An antibody Fv against a Capnocytophaga lipocalin-like protein

We began with an antibody Fv that sat on its target, a lipocalin-like domain-containing protein from Capnocytophaga, mainly through the heavy chain. Every structure and binding outcome here was computed, not measured.

The target: MKKWSIVLSMITLLIGCSAKDNSTKSMMQGVWVLESCSDAQEPNIILSDCQRKTFYQFGDDFVFHSLSFEEEGKCQTIVSKNSSYRVDGNQVYINDDENLSILVEGDKLTTHTTTKRSFDPVVTVYRKMK

The starting design: VH: QVQLQESGPGLVKPSETLSLTCTVSGFSLFHYSLHWVRQAPGKGLEWLGVINYIGKKLYNTPFTSRLTISVDTSKNQFSLKLSSVTAADTAVYYCARENRDAFEHWGQGTLVTVSS VL: EIVLTQSPDFQSVTPKEKVTITCRASQSIDDDLHWYQQKPDQSPKLLIKHASTLESGIPSRFSGSGSGTDFTLTINSLEAEDAATYYCQQSDDYPLTFGQGTKLEIK

A model of the two together, with the target as the first chain:
């Protein structure tokens, strides 16, 4: 038994009238830095110092992702285009990204992908930068 | 609309380095893995390597000493370099985007011939 | 490394007939098996993902089935444009691997 289908879904509790949605969106604004990740076989993938510079930046109604990795001894960065996002309770949905489920709890942002291979991340944790 | 396009020289001499680029447009690259796949004339498909959405790279075992996947962030381009090529490296080279484990988008491919 | 073996290697078929192509994995890969169509001088095109899920825009005459080690691609009523080479591909573990291909020709 090599694979688990783990889909983190939350039943939306207070759609359309939640002050929590506005509070969550306000708390999301800022920079969230990659802290840890796991895949189906390894709960603690070793990240380089360069990879730990990976982050999301959330604005009022946009988000982008900055991916950092080493290339020829240099830490290189590629930045996504801006995307829109919406919030439903503690769940965040980035427009045009069907592979990603995002949960926000305080200063912790957790993403979940459906990729299950041991190399690919399944759960990724970001921490809000002060 | 997602677009992937390979480019590079069509002819490479034996023992030299094959160098290709994949230009990506029409989407954010994040939350997707980019792969290189090749196909020798008249043969099947061979997976070469990947860069995943947190920037980790993995190469197919026969290529670990010769293959480098890299990125040029200023041009939104991914590259492939294969050193010490022989006639066995003659193939059409594809870049492809993985979505939920399957290759949903492929470039049109570029033929590289290794010949003296 | 997970080896995928397709059968048959080649088949000449009459339009409107049912075609079945098989793919056998050297170990269980659950449903992490995908099917591609490749016409001459073209890139592979995804048909079926996760053994049985039809990709958007693919005609309903294509279907897939199986899990574990034995998988089948079916074309229920062959059309002339279905003449192509078909590949299975596993995504269960690295290295990612393809079957050797099945070439379909029209009689």

H: and L: mark the binder's heavy and light chains, each numbered sequentially; unprefixed residues are the target's. In CDR-H1, H:F30 rested against H65 and S80. CDR-H2 covered F119 and P121, the neighbouring framework met I78, and both CDR3 loops gathered around R117.

1. The first design combined H:Y32->F and H:D101->G. The tyrosine had grazed D96, D97 and N99, and the CDR-H3 aspartate had formed a salt bridge with R117. So here was the prediction: it bound about the same. Phenylalanine stayed peripheral and glycine gave up the bridge, perhaps tolerably because H:E98 also paired with R117. The start remained the current lead.

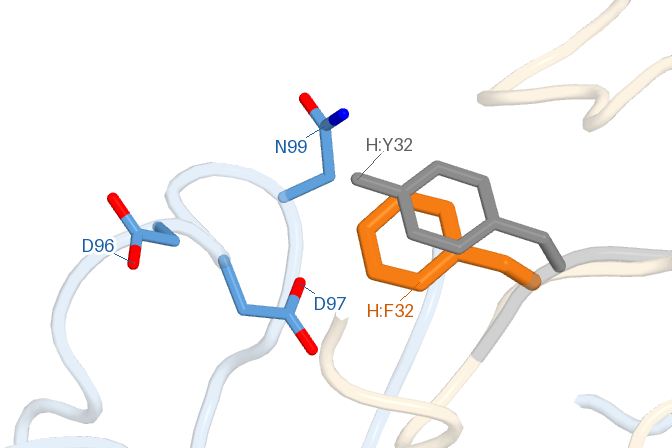
H:Y32->F beside D96, D97 and N99, with the old side chain gray, the new one orange and target residues blue. In every panel, a dashed line is a polar contact in that particular model; the text goes by what most predictions agree on, which may be fewer bonds.

2. Next came L:D32->K in CDR-L1, which had no steady partner, and L:L96->D in CDR-L3, where leucine had brushed R117. Compared with the current lead, predicted affinity was unchanged. Lysine only skimmed K116, while aspartate bridged to R117, whose charge may already have been satisfied. Neither was kept.

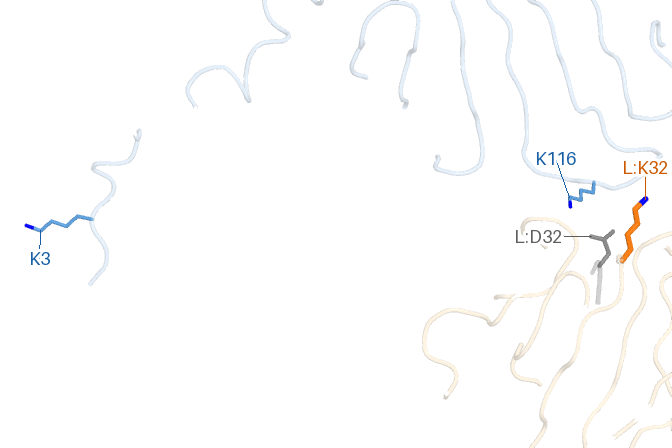
L:D32->K near K116.

3. H:F30->H replaced the ring against H65 and S80, and L:S91->D replaced a serine whose backbone hydrogen-bonded to R117. With both in place, affinity was expected to hold steady. Histidine hydrogen-bonded to H65 and aspartate paired with R117, but the binder shifted and lost framework contacts with E71 and I78, possibly cancelling any benefit. The current lead stood.

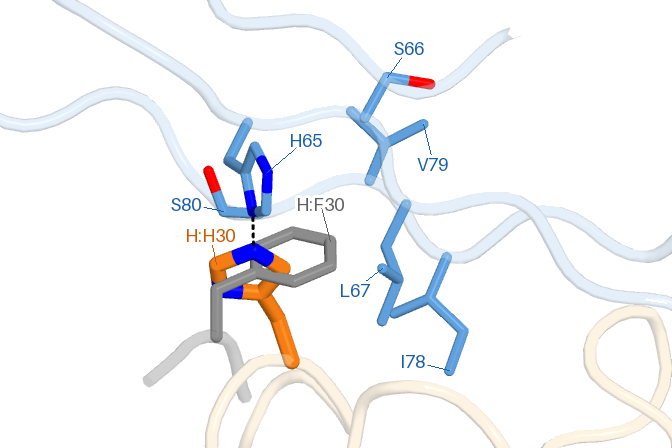
H:F30->H among H65, L67, I78 and S80.

4. H:F30->T changed that same ring, alongside H:R100->G in CDR-H3, where arginine had hydrogen-bonded to N99 and the E98 backbone. In modelled binding, this design outperformed the current lead and replaced it. Threonine hydrogen-bonded to H65 and nestled against L67 and I78, while glycine's backbone bonded to N99. A small, partly polar side chain may suit that mixed patch, and glycine may have let the loops settle, but neither was tested alone.

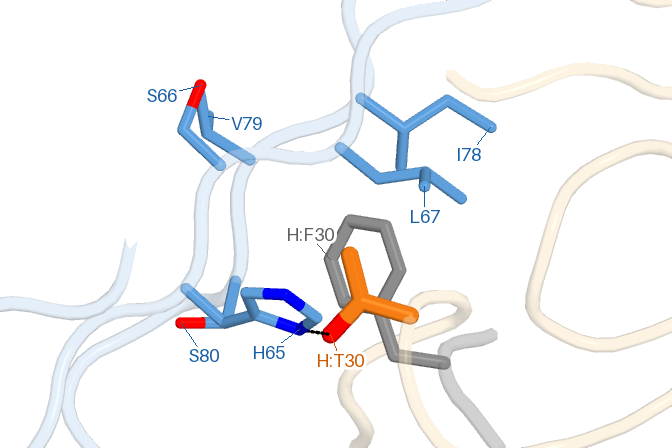
H:F30->T among H65, L67, I78 and S80.

5. Then came H:T30->S, H:H31->Y and L:D30->Y. Beside the threonine at H65, histidine had hydrogen-bonded to Y56 and D97; the CDR-L1 aspartate had paired with K116. Against the current lead, the computed outcome was a loss, and all were dropped. Serine kept the H65 bond but left I78, H:Y31 lacked histidine's hydrogen bonds, and L:Y30 found no steady partner. Any of these could have contributed.

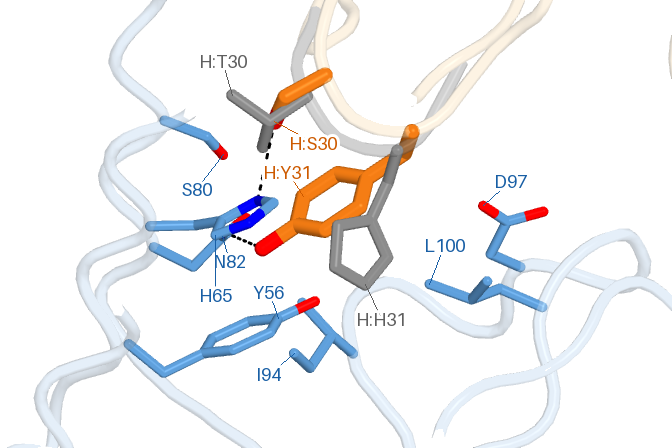
H:H31->Y and H:T30->S with Y56, H65, S80, I94, D97 and L100.

6. H:T30->H altered the contact with H65, L67 and I78, and H:L58->K altered a CDR-H2 contact with F119. Predicted affinity held steady, so the current lead stayed. The binder moved, and the new histidine took up Y56 and I94 as H:H31 released them, plausibly an even trade. Lysine still lay against F119, presumably through its hydrocarbon stem.

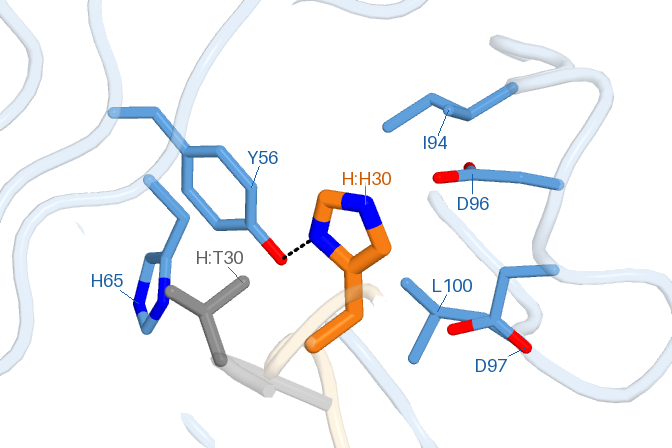
H:T30->H near Y56, I94, D97 and L100, with the old binder overlaid on the new pose.

7. L:D92->T and L:L96->I changed CDR-L3 residues that had only grazed R117. Here was the verdict: about the same predicted binding, and neither was retained. Isoleucine leaned more firmly on R117, while threonine hovered near K116 and R117. Extra packing at this edge apparently added little.

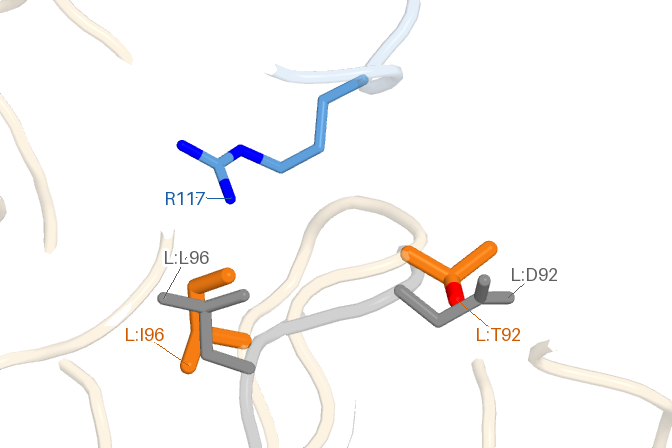
L:D92->T and L:L96->I around R117.

8. H:T30->V swapped the hydroxyl that bonded to H65 for a methyl, and L:D30->Y again removed a partner of K116. This design showed lower predicted affinity than the current lead and was discarded. Valine kept the packing without the hydrogen bond, and tyrosine scarcely reached K116, although L:D32 picked up the bridge. Both designs carrying L:D30->Y fared worse, which cast suspicion on it, but both also changed H:T30.

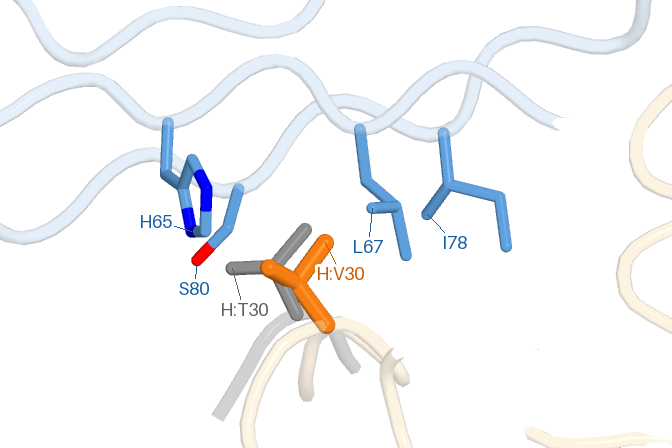
H:T30->V among H65, L67, I78 and S80.

9. L:D92->Y, at the fringe of R117, came with L:Y94->S, where tyrosine had hydrogen-bonded to R117 and D120 and touched F119. With this pair, affinity was expected to stay level, and the current lead remained. The new tyrosine made no lasting contact, and serine kept only F119. Fresh heavy-chain packing on N99, F69 and C37 may have compensated.

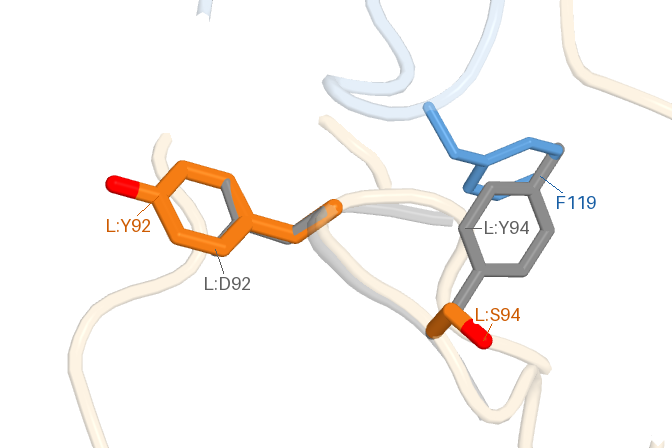
L:Y94->S and L:D92->Y with F119, the old binder overlaid on the new pose.

10. H:Y32->H, H:R97->N and H:G100->S came together. Tyrosine had hydrogen-bonded to D96, arginine had bridged to it, and glycine's backbone had bonded to N99. Modelled binding paralleled the current lead, which was retained. The replacements made none of those bonds, suggesting that these polar links contributed little overall.

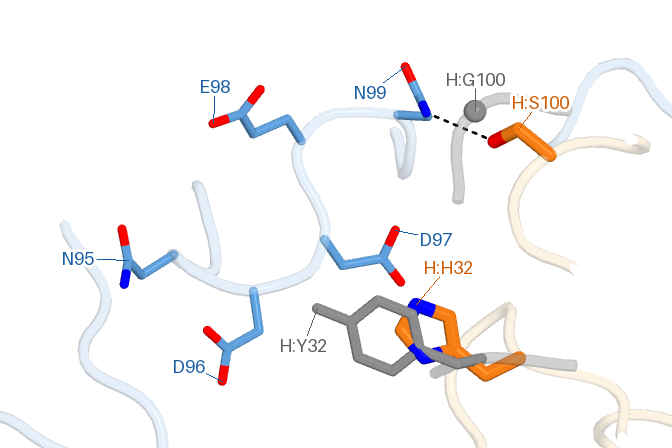
H:Y32->H and H:G100->S beside D96, D97 and N99.

11. H:Y32->N removed the ring at D96 and D97, while L:Y94->F removed the hydroxyl near R117 and D120. Relative to the current lead, the prediction was a loss, and neither went forward. Asparagine had no steady contact, phenylalanine held only F119, and the binder shifted. Other replacements at both positions had been tolerated, so the cost may have come from CDR-H1 losing its packing on I78, Y56 and I94.

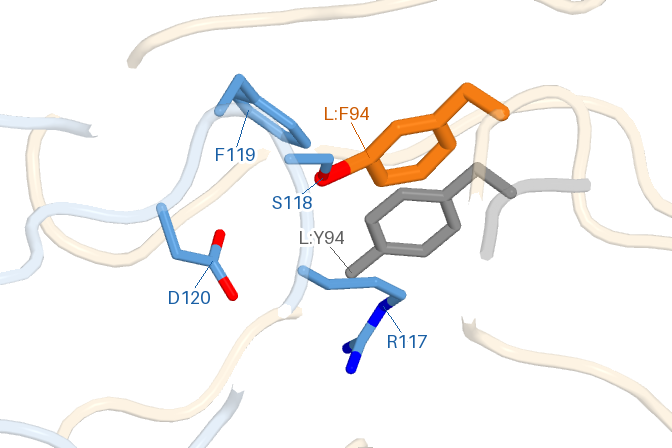
L:Y94->F beside R117, F119 and D120.

12. In CDR-H2, H:N52->W replaced a light contact with F119 and D120, and H:K57->R replaced the salt-bridge partner of E71; L:L96->Q joined them near R117. Predicted affinity declined sharply, and the design was dropped. It could not be placed reliably on the target, so contacts offered no explanation. Crowding by tryptophan was only a guess.

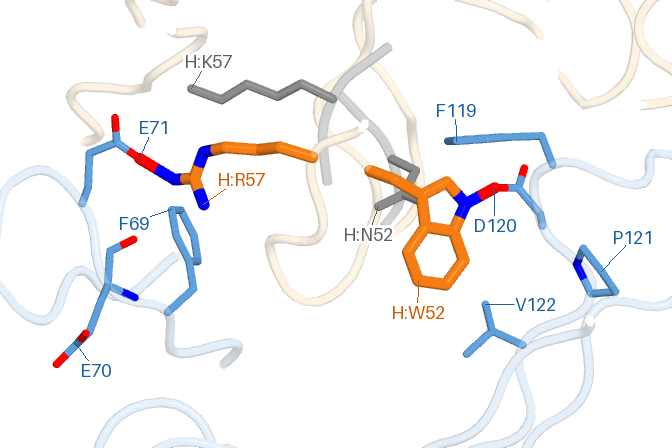
H:N52->W and H:K57->R with E71, F119 and D120.

13. Next were H:I54->S, H:R97->T and H:N99->L. Isoleucine had brushed L67, arginine had paired with D96, and asparagine had bonded to the D96 and E98 backbones. With all three, affinity was expected to rise, making this the current lead. In a shifted pose, serine met P121, threonine had no steady partner, and leucine lay against N99, L100 and T113. Burying that leucine plausibly outweighed the lost polar bonds.

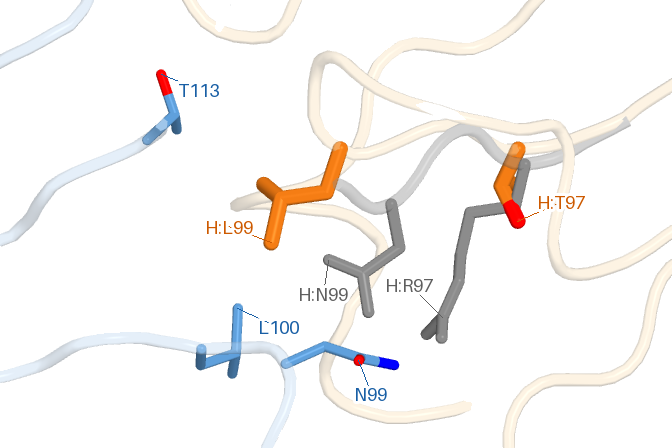
H:N99->L and H:R97->T with N99, L100 and T113, the old binder overlaid on the new pose.

14. H:S54->I and H:T97->R restored the original residues in place of the serine on P121 and the unengaged threonine. In computed binding, this design outperformed the current lead and succeeded it. Isoleucine offered P121 a larger nonpolar surface, which may have helped, while arginine merely grazed N99. This design differed from design 4 only by H:N99->L, isolating the leucine as a predicted gain.

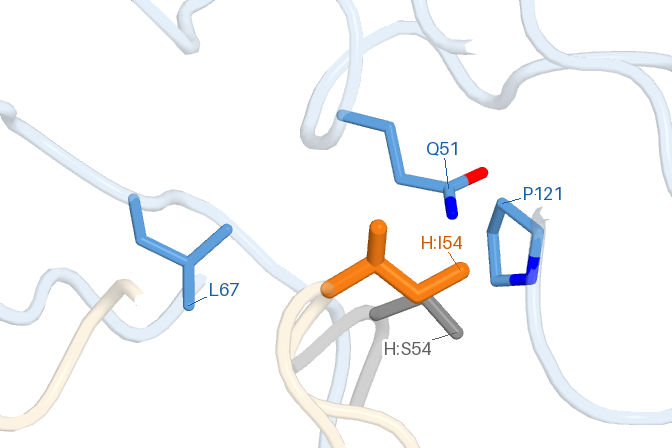
H:S54->I near Q51, L67 and P121.

Design 14 was the best overall, with far better predicted binding than the start and a confidently modelled interface. It carried H:F30->T, H:N99->L and H:R100->G.

The final design: VH: QVQLQESGPGLVKPSETLSLTCTVSGFSLTHYSLHWVRQAPGKGLEWLGVINYIGKKLYNTPFTSRLTISVDTSKNQFSLKLSSVTAADTAVYYCARELGDAFEHWGQGTLVTVSS VL: EIVLTQSPDFQSVTPKEKVTITCRASQSIDDDLHWYQQKPDQSPKLLIKHASTLESGIPSRFSGSGSGTDFTLTINSLEAEDAATYYCQQSDDYPLTFGQGTKLEIK

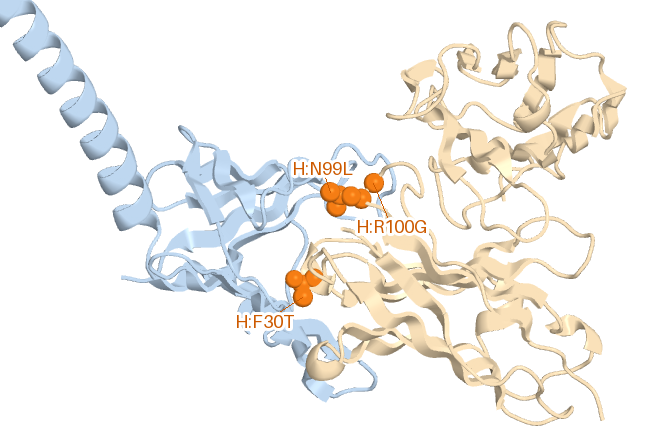
The final complex, with the target pale blue, the binder pale orange and side chains that differ from the start as orange spheres.

So what did this target want? The predictions favored a nonpolar leucine at H:99 against T113, and a small hydroxyl-bearing threonine at H:30 between H65, L67 and I78, which arrived together with glycine at H:100. They retained histidine at H:31, bonding to Y56 beside I94 and L100, and tyrosine at H:32, bonding to D97 and N99. H:N52, H:Y53 and H:I54 covered F119 through P121 with hydrogen bonds and nonpolar packing. Opposite charges completed the interface: H:K57 at E71, H:E98 at R117 beside L:Y94, and L:D30 and L:D32 at K116.

Designs adding acids around R117 brought no predicted gain. The combinations to avoid were L:D30->Y with changes in CDR-H1, H:Y32->N with L:Y94->F, and above all H:N52->W with H:K57->R and L:L96->Q.